# A minibinder on the strands of a DUF1653 protein

The surface covered by this binder lay mainly along two strand edges of a DUF1653 domain-containing protein from Betaproteobacteria. It was largely nonpolar, with a glutamate and an arginine supplying charge.

Target sequence: MLTAPARRFRHYKGGLYELVCEATLEADLSTMIVYRAADGSVWCRPAAVFFELIEVDGVKVQRFTPLD

Starting minibinder, 94 residues: MSKENLSPLARKFIELYEKNGGLLIDDKDPDEEYYMVFIKDKIIVVGKESLKKYLKSGEVEAVILVPKAYESSKGKNEIAYSKEELEELLKELQ

Predicted complex (target, then binder):
């Protein structure tokens, strides 16, 4: 479930992440999420994957849960 | 080499890159090289051939080469954001 203008997220494994910006993957015009981990590293992955629901111990949860 | 000519988005991202020493694409095809291309207020993730097209257009502010997969990033991302660096990158790609 998307929560527009959220800037901070908790990964389902507990890590905290901050939204940096969005990018466009030119090959298929899909949106990529650029985000920063607590250790300062910067990551990029498709928005569809970033916002997807995953199954953890039989329960569907957000991969990244908005904290705002 | 001056960051003053960069858009706010490009400057913010390049400063984060320089502070943290690397970028990784978390979920991508391991056989492809990706480039983050900064054009005004947009970031586009492209392959080598599209990068050449964008560099020739003259609209590119900056380019970051994104390493493949989660393997060691000790090879560091190359970054180009001066006119000279962008021209040299285009020459290297041809």
């Amino acid at each position: 479930m998307l929560t527009a203008p959220a800037r901070r997220f908790r990964h389902y494994k507990g890590g905290l992440y901050e939204l940096v910006c969005e990018a466009t993957l030119e090959a298929d015009l899909s949106t990529m999420i650029v985000y920063r981990a607590a250790d300062g590293s910067v990551w990029c992955r498709p928005a569809a994957v970033f916002f997807e629901l995953i199954e953890v111990d039989g329960v569907k949860v957000q991969r990244f849960t908005p904290l705002d | 080499m001056s960051k003053e000519n960069l858009s706010p988005l490009a400057r913010k991202f390049i400063e984060l890159y320089e502070k943290n020493g690397g970028l990784l694409i978390d979920d991508k095809d391991p056989d492809e090289e990706y480039y983050m291309v900064f054009i005004k207020d947009k970031i586009i993730v492209v392959g080598k051939e599209s990068l050449k097209k964008y560099l020739k257009s003259g609209e590119v502010e900056a380019v970051i080469l994104v390493p493949k997969a989660y393997e060691s990033s000790k090879g560091k991302n190359e970054i180009a954001y001066s006119k000279e660096e962008l021209e040299e990158l285009l020459k290297e790609l041809q």

None of these binders was made or assayed; all structures and binding effects were computed.

Binder strand 1 paired with the backbone of target V42 and C44, and strand 3 with that of target T24 and E26. Helix 1 covered nonpolar side chains, while helix 2 approached target E26. Each trial altered the reference, meaning the best design up to that point. Residues belong to the binder unless assigned to the target.

## The paired strands and helix 1

Trial 1 changed L to E at position 23, where the strand 1 leucine rested against target V42. The replacement was predicted to impair binding. No reliable bound arrangement emerged, probably because a carboxylate is costly to strip of water beside a valine.

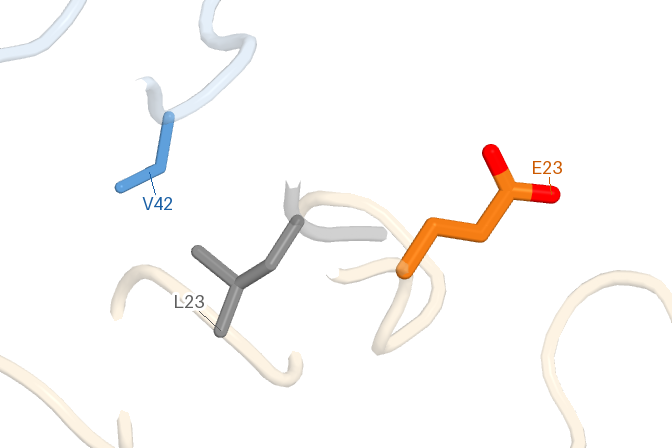
L to E at position 23 near target V42, with the old side chain gray, the new one orange and target residues blue. Only one of the repeated predictions is pictured each time, with dashes for its possible hydrogen bonds; the text counts only contacts that most of the models share.

Trial 2 combined V to N at position 46 with Y to W at position 70. V46, on strand 3, touched target E26, while Y70, in a loop, had no steady partner. Predicted affinity was lower, and the binder's placement was uncertain. Lost valine packing or added loop bulk could have been responsible.

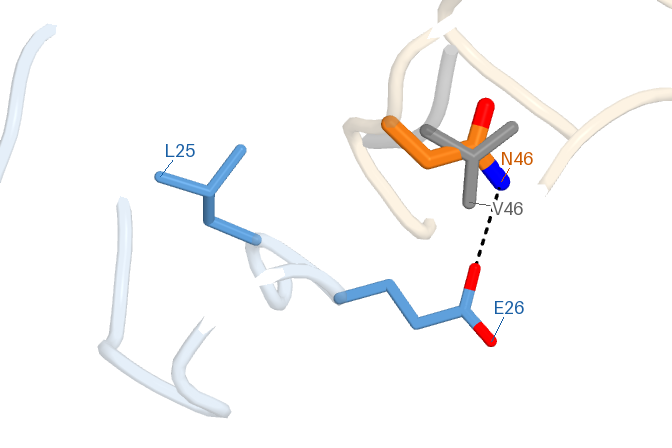
V to N at position 46, with target L25 and E26.

Trial 3 changed L to W at position 24 and V to H at position 45. Both original residues took part in strand pairing, with L24 also lying against target W43 and V45 against target L25. Predicted affinity was far lower, with no dependable model of the complex. Either larger ring may have disturbed the pairing.

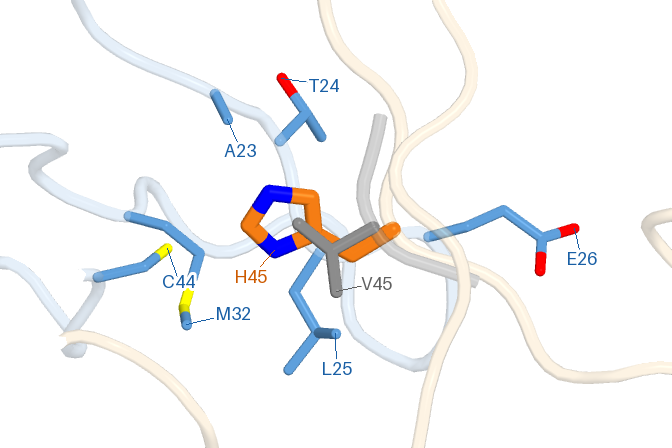
V to H at position 45, overlaid on the reference pose, with target T24, L25, E26 and M32.

Trial 4 made two neighbouring replacements, L to F at position 23 and L to P at position 24. These leucines contacted target V42 and W43, respectively. The pair was predicted to impair binding and left the interface unresolved. Proline lacks the amide hydrogen used in strand pairing, a plausible cause, although the phenylalanine's effect was not separated.

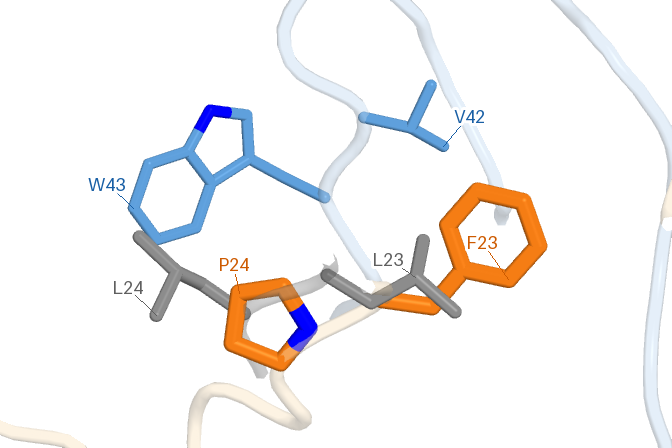
L to F at position 23 and L to P at position 24, with target V42 and W43.

In trial 5, F to K at position 13 replaced a helix 1 ring that covered target V34 and V42. Predicted affinity was lower, and the starting design remained the reference. The variant had no well-defined placement, suggesting that a charged chain was a poor cover for these valines.

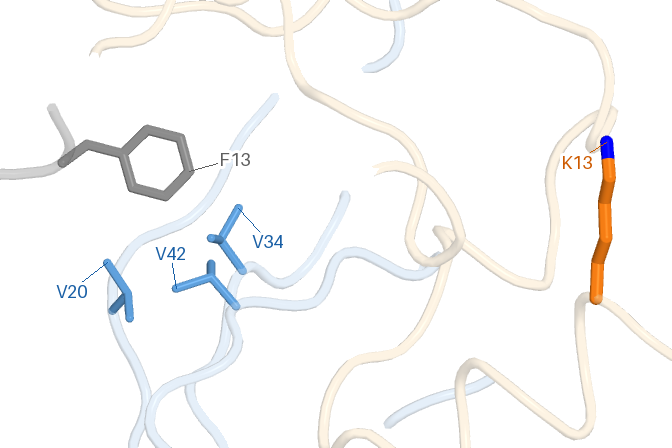
F to K at position 13, overlaid on the reference pose, with target V20, V34 and V42.

## The loop after strand 1 and the supporting fold

Trial 6 changed K to L at position 28, a loop site without lasting target contact. Predicted affinity was far higher, and the variant became the reference. L28 settled against target L25, M32 and P46, and burying this nonpolar patch probably explained the gain. Elsewhere, D27 reached target V49 and A69 met target W43, while N20 lost its hydrogen bond to the backbone of target G40.

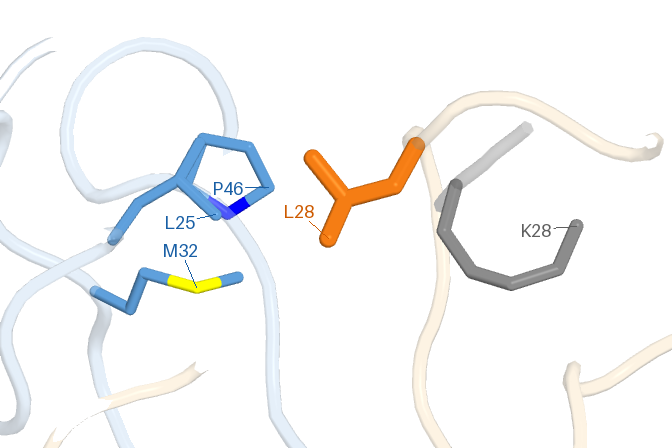
K to L at position 28, with target L25, M32 and P46.

Trial 7 changed L to A at position 65, on strand 4, where leucine had no consistent contact with the target. Predicted affinity was essentially unchanged, so leucine stayed. Alanine likewise found no partner, though I44 registered a contact with target E26. The site apparently contributed little to recognition.

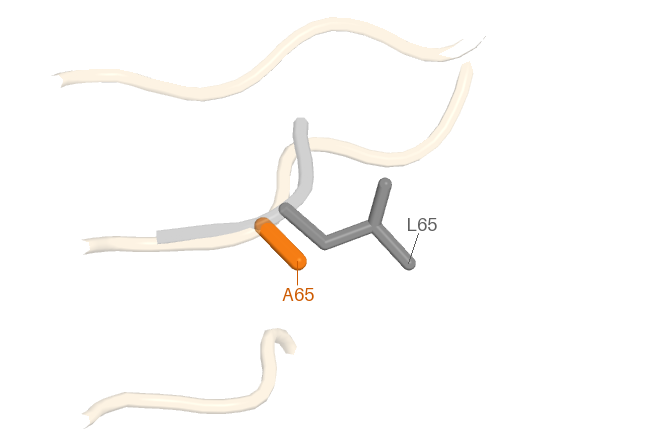
L to A at position 65, with no target residue near enough to draw.

## Helix 2 and the binder's sheet

Trial 8 changed S to Y at position 50, where the helix 2 serine formed a hydrogen bond with target E26. This was predicted to impair binding severely. No convincing complex resulted, perhaps because the ring needed more room than the site offered.

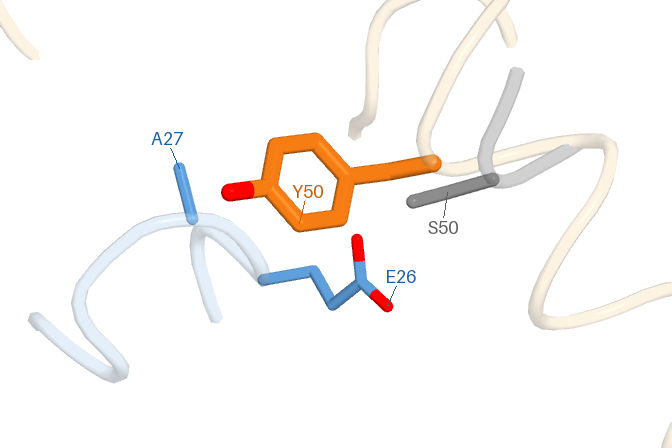
S to Y at position 50, overlaid on the reference pose, with target E26 and A27.

Trial 9 joined G to K at position 22 with M to F at position 36. G22, on strand 1, only grazed target V42, and M36, on strand 2, lightly brushed target V34 and C44. Together the replacements were predicted to improve binding, and both were carried forward. K22 made a backbone hydrogen bond with target V42, and F36 pressed against target C44. L9, L16 and D26 gained contacts with target C21, V42 and W43, respectively, while A69 lost target W43. Firmer strand pairing, fuller packing or both may have helped.

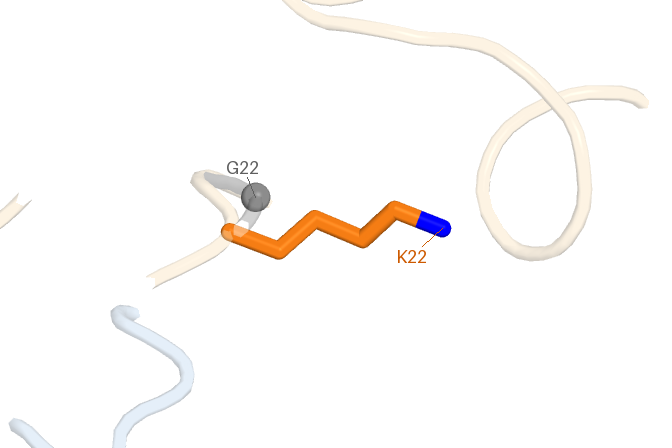
G to K at position 22, with no target residue close enough to show.

Trial 10 changed Y to M at position 54, whose ring extended from helix 2 to lie against target E26. Predicted affinity was much lower, and the binder could not be placed reliably. Methionine may have been a poor neighbour for the carboxylate, having neither a ring nor a hydrogen-bond donor in its side chain.

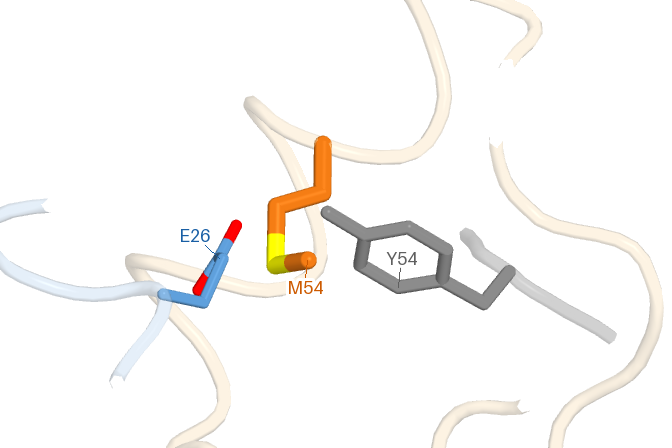
Y to M at position 54, overlaid on the reference pose, with target E26.

Trial 11 replaced the same neighbour of target E26, this time changing Y to K at position 54. Predicted affinity stayed about level, and the reference kept tyrosine. K54 formed a salt bridge with target E26, while L16 lost contact with target V42. Charge pairing seemingly compensated for the missing ring as methionine could not.

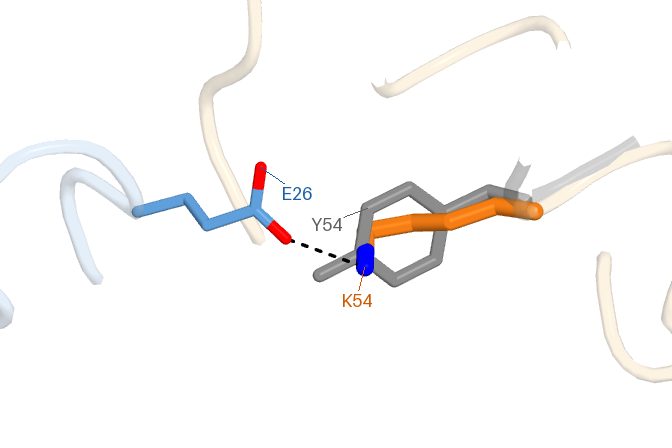
Y to K at position 54, beside target E26.

In trial 12, I to Y at position 44 enlarged a strand 3 residue that touched target E26. The replacement had little effect on predicted binding and was not retained. Y44 lay against target T24 instead. I25 gained target M32 and C44, and A69 gained target W43, but L9 lost target C21 and D26 lost its packing against target W43 and R45. These shifts may have cancelled out.

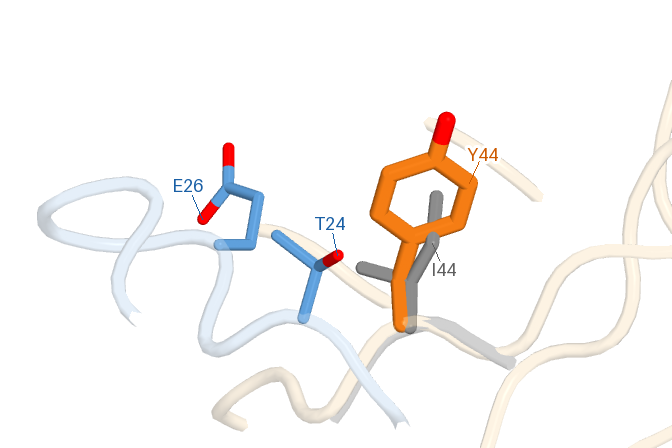
I to Y at position 44, with target T24 and E26.

Trial 13 paired K to N at position 22 with E to D at position 71. K22 bonded to target V42 through its backbone, while loop residue E71 had no regular partner. Predicted affinity was about the same, and the reference stood. N22 preserved the bond and touched target S41, whereas D71 remained unengaged. I25 gained target M32 and C44, and V45 gained target T24; L9, L16 and D26 lost target C21, R36 and W43, respectively. The backbone interaction apparently did not require lysine.

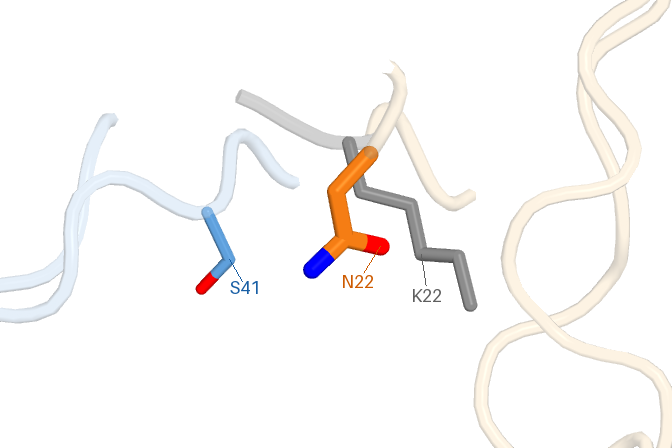
K to N at position 22, beside target S41.

Trial 14 changed S to G at position 50, removing the hydroxyl that bonded to target E26. Predicted affinity was higher, and glycine entered the reference. G50 made only glancing contact with that glutamate. I25 gained target M32 and C44, and A69 gained target W43, while L9, L16 and D26 lost target C21, R36 and W43, respectively. Similar shifts had accompanied neutral trials, so the contacts did not explain the gain. Taken with the tyrosine result, it suggested that small size mattered more here than a hydrogen bond.

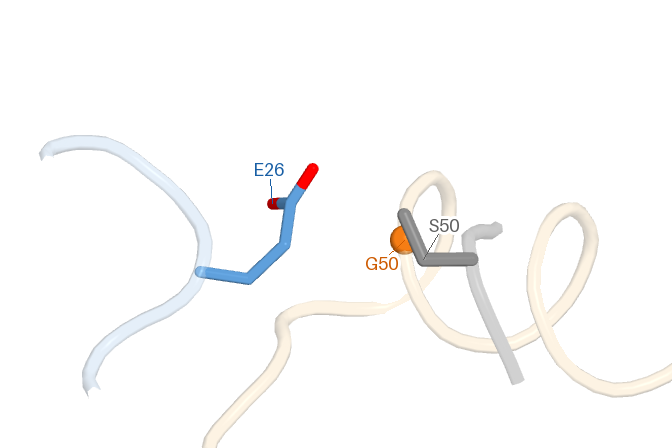
S to G at position 50, beside target E26.

## Around target M32 and C44

Trial 15 changed V to N at position 45. Valine paired with the backbone of target T24 and E26 while its side chain met target L25 and M32. Predicted affinity was far lower, with no trustworthy bound geometry. A polar amide probably suited this nonpolar site poorly, consistent with the earlier variant containing histidine.

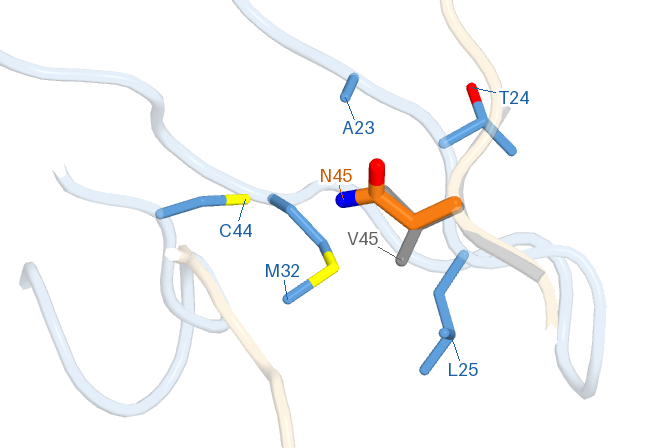
V to N at position 45, overlaid on the reference pose, with target T24, L25 and M32.

Trial 16 combined L to K at position 16 with D to L at position 26. L16, on helix 1, covered target V42; D26, on strand 1, formed a backbone bond with target C44 and a salt bridge with target R45. The combination was predicted to impair binding greatly, and its contacts could not be assigned. Charge beside a valine and loss of the salt bridge were both plausible causes.

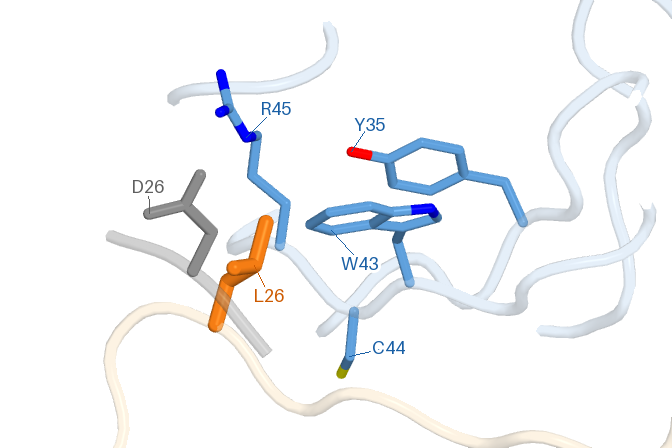
D to L at position 26, with target Y35, W43, C44 and R45.

Trial 17 changed I to M at position 25 and F to W at position 36. I25, on strand 1, contacted target M32 and C44, while F36 contacted target V34 and C44. Predicted affinity was much lower, and the reference was kept. The binding arrangement became uncertain, possibly because a flexible methionine or a larger ring upset close packing around target C44.

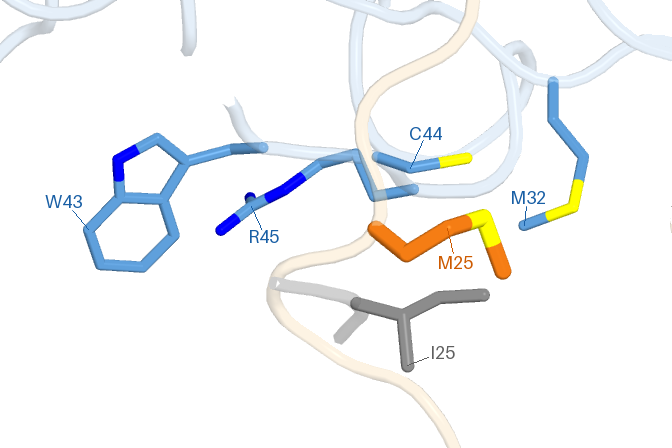
I to M at position 25, overlaid on the reference pose, with target M32, W43, C44 and R45.

## The whole interface

The best design came from trial 14, with far higher predicted affinity than the start. It carried G to K at position 22, K to L at position 28, M to F at position 36 and S to G at position 50.

Final sequence: MSKENLSPLARKFIELYEKNGKLLIDDLDPDEEYYFVFIKDKIIVVGKEGLKKYLKSGEVEAVILVPKAYESSKGKNEIAYSKEELEELLKELQ

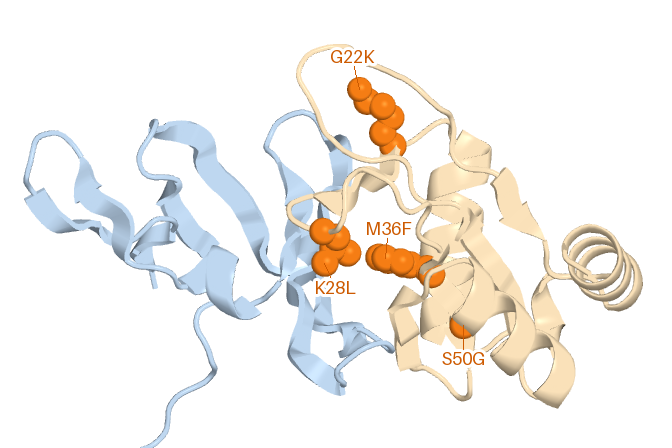
The final complex, with the target pale blue, the binder pale orange and side chains differing from the start as orange spheres.

The predictions favored backbone pairing along both target edges, through binder positions 22, 24 and 26 on one side and 43 and 45 on the other. Around these they favored nonpolar side chains: F13 and L23 over the target valines, V45 against target L25 and M32, and L28 on the patch extending to target P46. Support for L16, L24, I25, F36 and the acidic D26 opposite target R45 was less direct, since each was changed only in combination.

Near target E26, the predictions favored a very small residue at position 50 and tyrosine or lysine at 54. They disfavored bulk at 50, methionine at 54, and charged or polar groups in place of the nonpolar contacts at 13, 23 and 45.